# Mutating a nanobody against a Streptomyces acyl carrier protein

The target is an acyl carrier protein from Streptomyces.

Target sequence: MPEQEILDRLAELIREQTEFTGAITADTAFRRDLDMDSLSTVELISATERVFDVLIPYEELDDFGSVGELAGYVAKLRTG

Starting nanobody, numbered sequentially along the chain: QVQLQESGGGLVQAGGSLRLSCAASGSISSSHRTTWYRQAPGKQREWVATMFHDGILVYASSVEGRFTLSRDNAKNTVYLQMNSLKPEDTAVYYCNLRDRGVDYWGQGTQVTVSS

All structures and binding effects here are predicted by a model, not measured.

## D54I

The binder's Asp54, in CDR2, hydrogen-bonds to the target's Tyr73 but lies near the similarly charged Glu60. Would isoleucine suit it better?

Computed binding goes down sharply. Ile54 only grazes the target's Pro57, Glu60 and Tyr73, and the binder's His53 loses its backbone hydrogen bond to Glu60. The lost bonds probably outweigh any relief from repulsion, so the starting design remains the template, the best design so far.

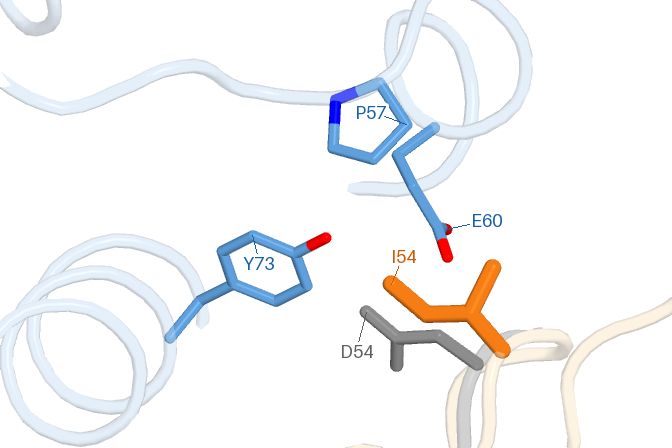
D54I beside Pro57, Glu60 and Tyr73, with the old side chain gray, the new one orange and target residues blue. Only one of the repeated predictions is pictured each time, with dashes for its possible hydrogen bonds; the text counts only contacts that most of the models share.

## H53K

The binder's His53 rests against the target's Glu59 and Glu60, with a backbone hydrogen bond to the latter. What does lysine do here?

Predicted affinity is about the same, and the template stays. Lys53 keeps those contacts and bonds to the backbone of Glu59, apparently to little effect.

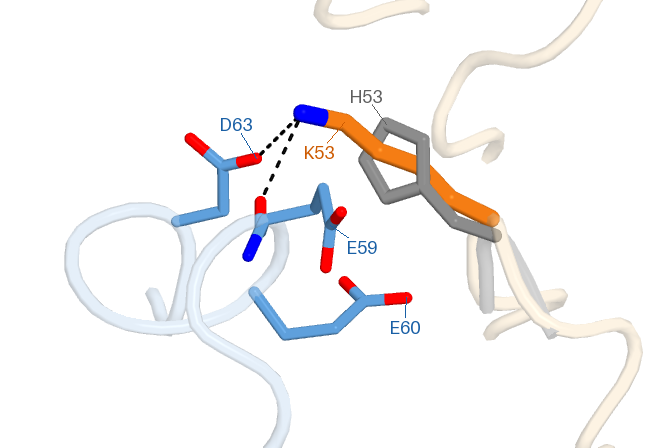
H53K with the target's Glu59, Glu60 and Asp63.

## R33K

In CDR1, the binder's Arg33 forms salt bridges with the target's Glu60 and Glu69 and hydrogen-bonds to the backbone of Asp63. Can lysine stand in?

The mutation is predicted to improve binding, and this candidate becomes the template. Lys33 holds on to Asp63 and Glu69 but gives up Glu60. Its smaller charged tip may fit better, though the contacts alone don't explain the gain.

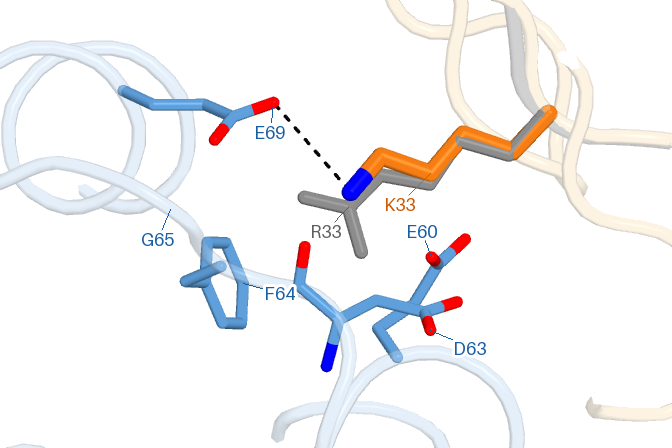
R33K with the target's Glu60, Asp63, Phe64, Gly65 and Glu69.

## D54Y

What if the binder's Asp54, with its hydrogen bond to the target's Tyr73, becomes tyrosine?

Predicted affinity decreases, so Asp54 stays. Tyr54 lies against the target's Pro57 and Glu59 and hydrogen-bonds to Glu59. That seems a poor exchange for the Tyr73 bond and a lost bond between the binder's His53 and the target's Glu60.

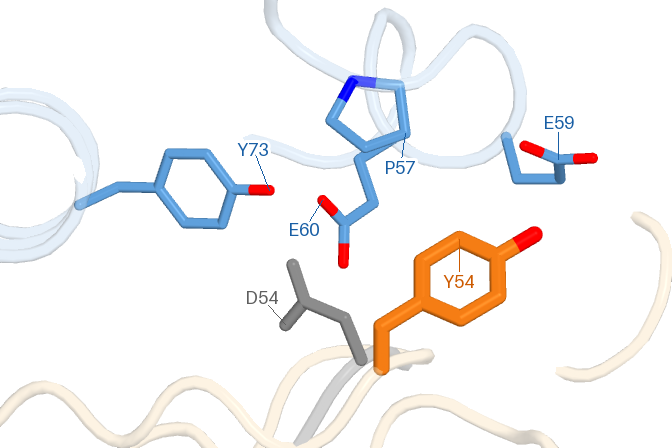
D54Y with the target's Pro57, Glu59, Glu60 and Tyr73.

## F52Y

The binder's Phe52, in CDR2, nestles among the target's Glu60, Phe64, Glu69 and Tyr73. Is there room for tyrosine's hydroxyl?

The mutation is computed to be strongly unfavorable and is dropped. Tyr52 hydrogen-bonds to Glu69, while the binder's Lys33 and Thr50 both lose hold of that glutamate. The hydroxyl probably displaces a more valuable interaction, the lysine's salt bridge.

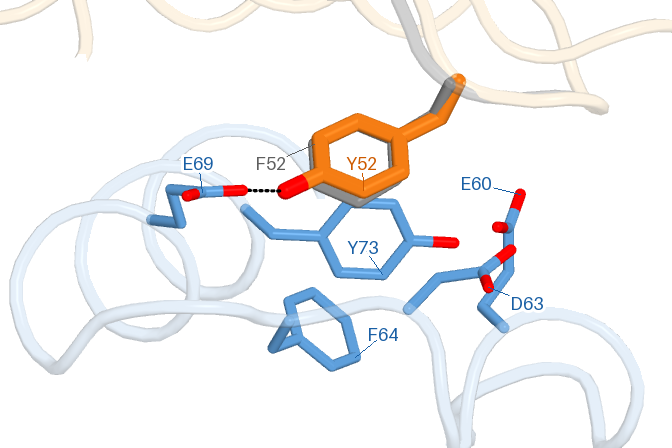
F52Y with the target's Glu60, Asp63, Phe64, Glu69 and Tyr73.

## D54S

The binder's Asp54 bonds to the target's Tyr73 while sitting near Glu60. Could serine, polar but uncharged, do the job?

Computed binding goes down, and the template is unchanged. Ser54 hydrogen-bonds to Glu60, but the binder's His53 loses a bond to that residue. Like isoleucine and tyrosine, serine forfeits the Tyr73 hydrogen bond, which suggests that aspartate is worth its awkward charge.

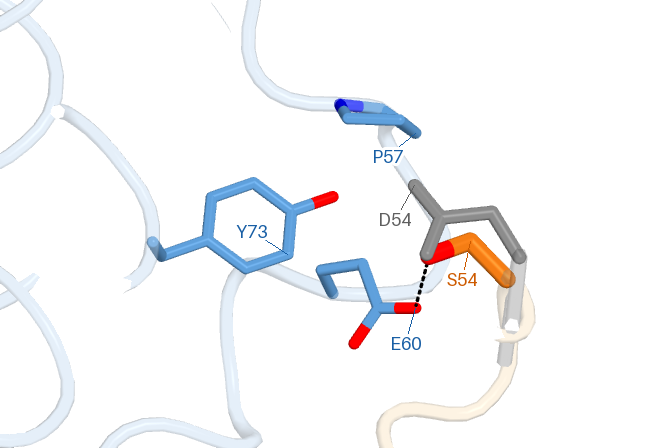
D54S with the target's Pro57, Glu60 and Tyr73.

## R98V

In CDR3, the binder's Arg98 forms a salt bridge with the target's Asp63. What happens with valine?

Predicted affinity hardly moves, and Arg98 is kept. Val98 only brushes Asp63, so this salt bridge seems to contribute little in the current template.

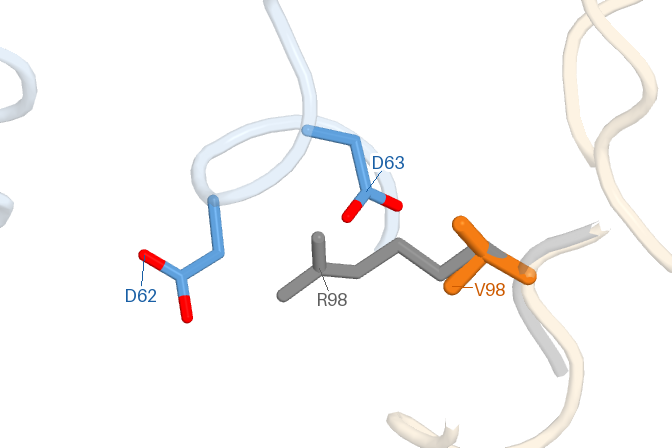
R98V with the target's Asp62 and Asp63.

## H53K alongside Lys33

With Lys33 in the binder, His53 bonds to the target's Glu60 through both backbone and side chain. How does lysine compare?

Computed binding stays level, so His53 remains. Lys53 reaches the backbone of the target's Glu59 and forms a salt bridge with Asp63, perhaps just offsetting the lost side-chain bond to Glu60.

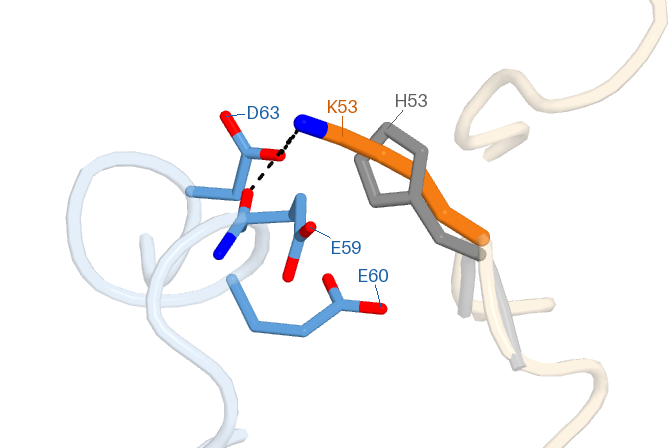
H53K with the target's Glu59, Glu60 and Asp63.

## H53R

Would arginine make more of the spot where the binder's His53 bonds to the target's Glu60?

By the model, this candidate is about as likely to bind, and it is not adopted. Arg53 also trades the side-chain bond to Glu60 for a salt bridge with the target's Asp63, seemingly another even exchange.

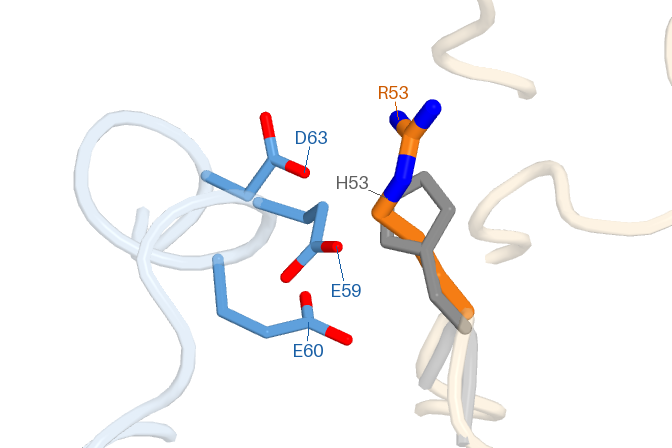
H53R with the target's Glu59, Glu60 and Asp63.

## T50P

The binder's Thr50, in CDR2, touches the target's Glu69 and hydrogen-bonds to it. What follows if proline takes its place?

Predicted affinity increases, making this the new template. Pro50 still touches Glu69, without the bond. Elsewhere, the binder's Trp47 bonds to the backbone of the target's Ala26, His53 shifts from Glu60 toward Asp63, and Ile56 meets Leu77. The rigid ring may help the binder settle into a better fit.

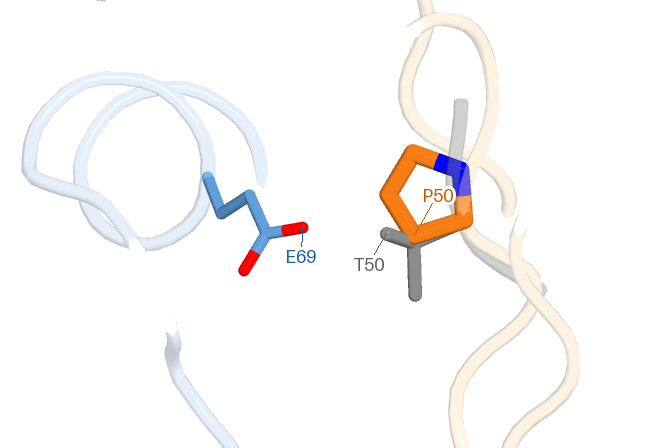
T50P with the target's Glu69.

## R98T

The binder's Arg98 now forms salt bridges with the target's Asp62 and Asp63 and bonds to the backbone of Asp62. Will threonine serve?

The mutation is predicted to impair binding, so arginine stays. Thr98 makes only faint contact with Asp63. Valine was tolerated before arginine engaged Asp62, so the long, charged side chain may matter more in this template.

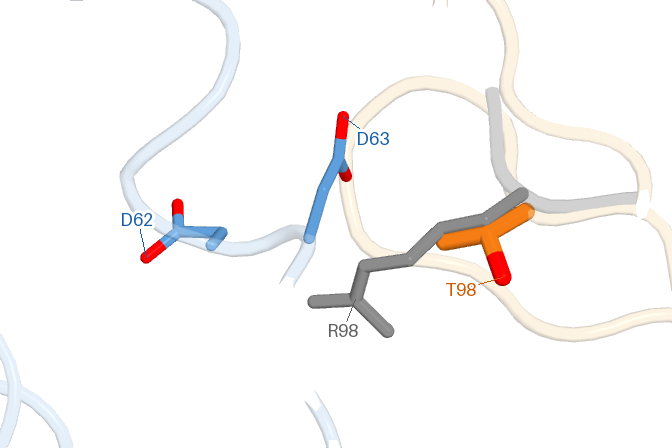
R98T with the target's Asp62 and Asp63.

## F52T

The ring of the binder's Phe52 lies against the target's Glu60, Phe64 and Tyr73. Can threonine fill in?

This candidate is far less likely to bind, by the model, and is set aside. No reliable binding arrangement emerges, probably because threonine is too short to reach the target's aromatic rings.

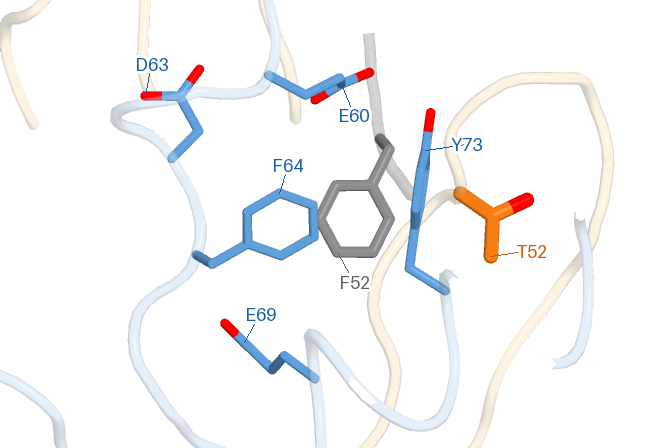
F52T laid onto the template's pose, with the target's Glu60, Asp63, Phe64, Glu69 and Tyr73.

## F52S

What about serine for the binder's Phe52, next to the target's Phe64 and Tyr73?

Computed binding goes down steeply, and phenylalanine stays. The model cannot place this candidate with confidence. A small polar group would presumably leave a nonpolar gap unfilled.

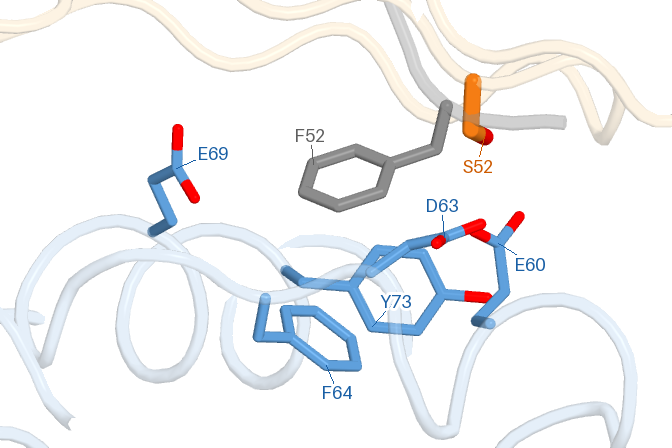
F52S laid onto the template's pose, with the target's Glu60, Asp63, Phe64, Glu69 and Tyr73.

## P50W

The binder's Pro50 sits against the target's Glu69. How does tryptophan fare there?

It is computed to be highly unfavorable, so Pro50 is retained. No trustworthy complex is predicted. A site that accommodates threonine and proline is probably too cramped for an indole ring.

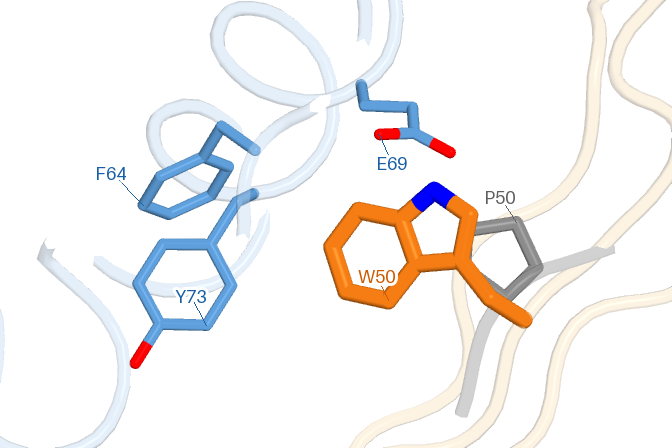
P50W laid onto the template's pose, with the target's Phe64, Glu69 and Tyr73.

## I56M

In CDR2, the binder's Ile56 covers the target's Tyr73, Lys76 and Leu77. Does flexible methionine make a difference?

Predicted affinity is essentially unchanged, as is the template. Met56 touches the same residues, suggesting that this patch accepts differently shaped nonpolar side chains.

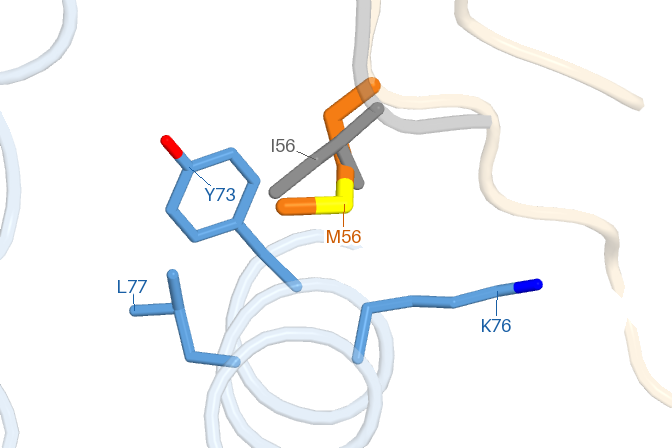
I56M with the target's Tyr73, Lys76 and Leu77.

## F52G

What if glycine replaces the binder's Phe52, removing the side chain that meets the target's Glu60, Phe64 and Tyr73?

The mutation is predicted to impair binding severely and is discarded. The binder's position becomes uncertain, likely because the aromatic contact is gone and the loop is floppier.

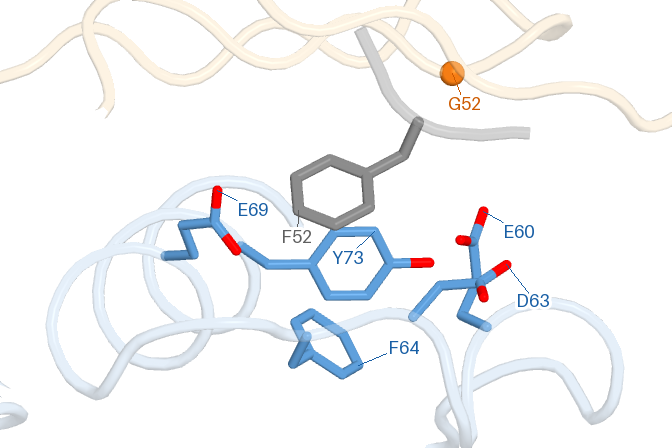
F52G laid onto the template's pose, with the target's Glu60, Asp63, Phe64, Glu69 and Tyr73.

## H53K alongside Lys33 and Pro50

The binder's His53 now touches the target's Glu59 and Glu60 and hydrogen-bonds to Asp63. What does lysine bring in this setting?

Computed binding goes up, and the candidate becomes the template. Lys53 forms a salt bridge with Asp63 and bonds to the backbone of Glu59, while the binder's Lys33 regains close contact with Asp63. Lysine made the same contacts earlier without benefit, but this time there is no side-chain bond to Glu60 to give up, which may explain the difference.

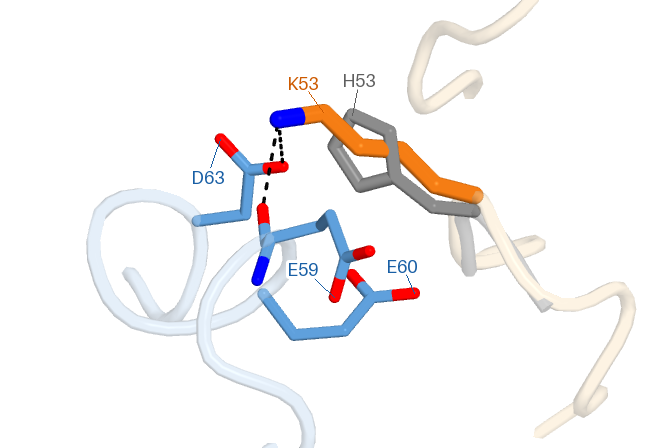
H53K with the target's Glu59, Glu60 and Asp63.

## I56V

The binder's Ile56 spans the target's Tyr73, Lys76 and Leu77. What does shortening it to valine do?

The mutation is computed to be roughly neutral, and Ile56 stays. Val56 keeps Tyr73 and Lys76 but falls short of Leu77, which seems to matter little.

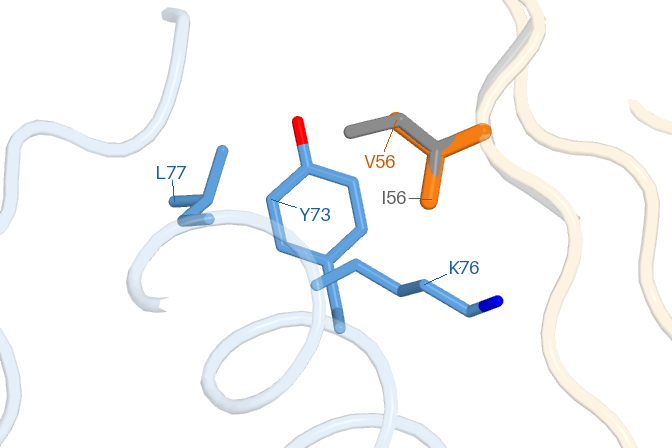
I56V with the target's Tyr73, Lys76 and Leu77.

## F52P

Can proline's ring take over from the binder's Phe52 against the target's Glu60, Phe64 and Tyr73?

Predicted affinity decreases greatly, and the template stands. The model finds no convincing placement. Proline lacks phenylalanine's reach and may also distort the loop.

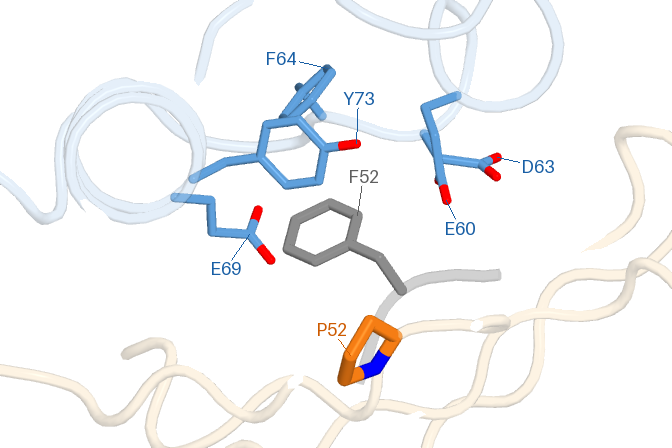
F52P laid onto the template's pose, with the target's Glu60, Asp63, Phe64, Glu69 and Tyr73.

## The resulting design

The best design carries R33K, T50P and H53K. By the model, it is far more likely to bind than the starting nanobody, and its interface is predicted with confidence.

Final sequence: QVQLQESGGGLVQAGGSLRLSCAASGSISSSHKTTWYRQAPGKQREWVAPMFKDGILVYASSVEGRFTLSRDNAKNTVYLQMNSLKPEDTAVYYCNLRDRGVDYWGQGTQVTVSS

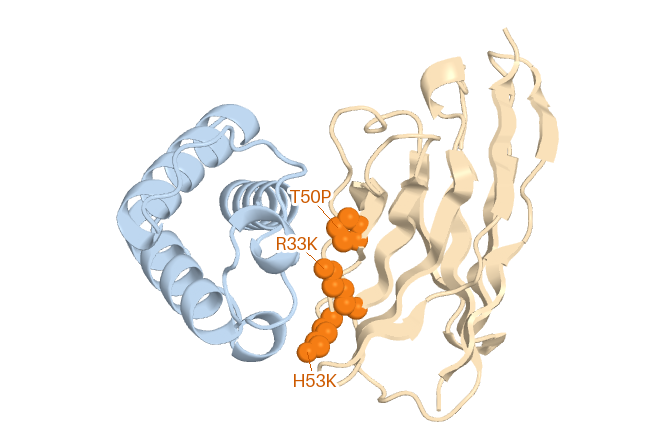
The final complex, with the target pale blue, the binder pale orange and the side chains that differ from the start as orange spheres.

## What this target wants

The predictions favor an aromatic anchor flanked by positive charge. The binder's Phe52 supplies the anchor against the target's Phe64 and Tyr73, and every replacement tried is computed to be very unfavorable.

The target's surrounding acidic residues suit Lys33 for Glu69, Arg98 for Asp62 and Asp63, and Lys53 for Asp63, though Lys53 shows a predicted gain only once Pro50 is present. Binder position 50 favors compact proline, and position 54 favors aspartate bonded to the target's Tyr73. Position 56 accepts isoleucine, methionine or valine.

The predictions argue against shrinking Phe52 or giving it a hydroxyl, putting bulk at position 50, and removing Asp54 merely because another negative charge lies nearby.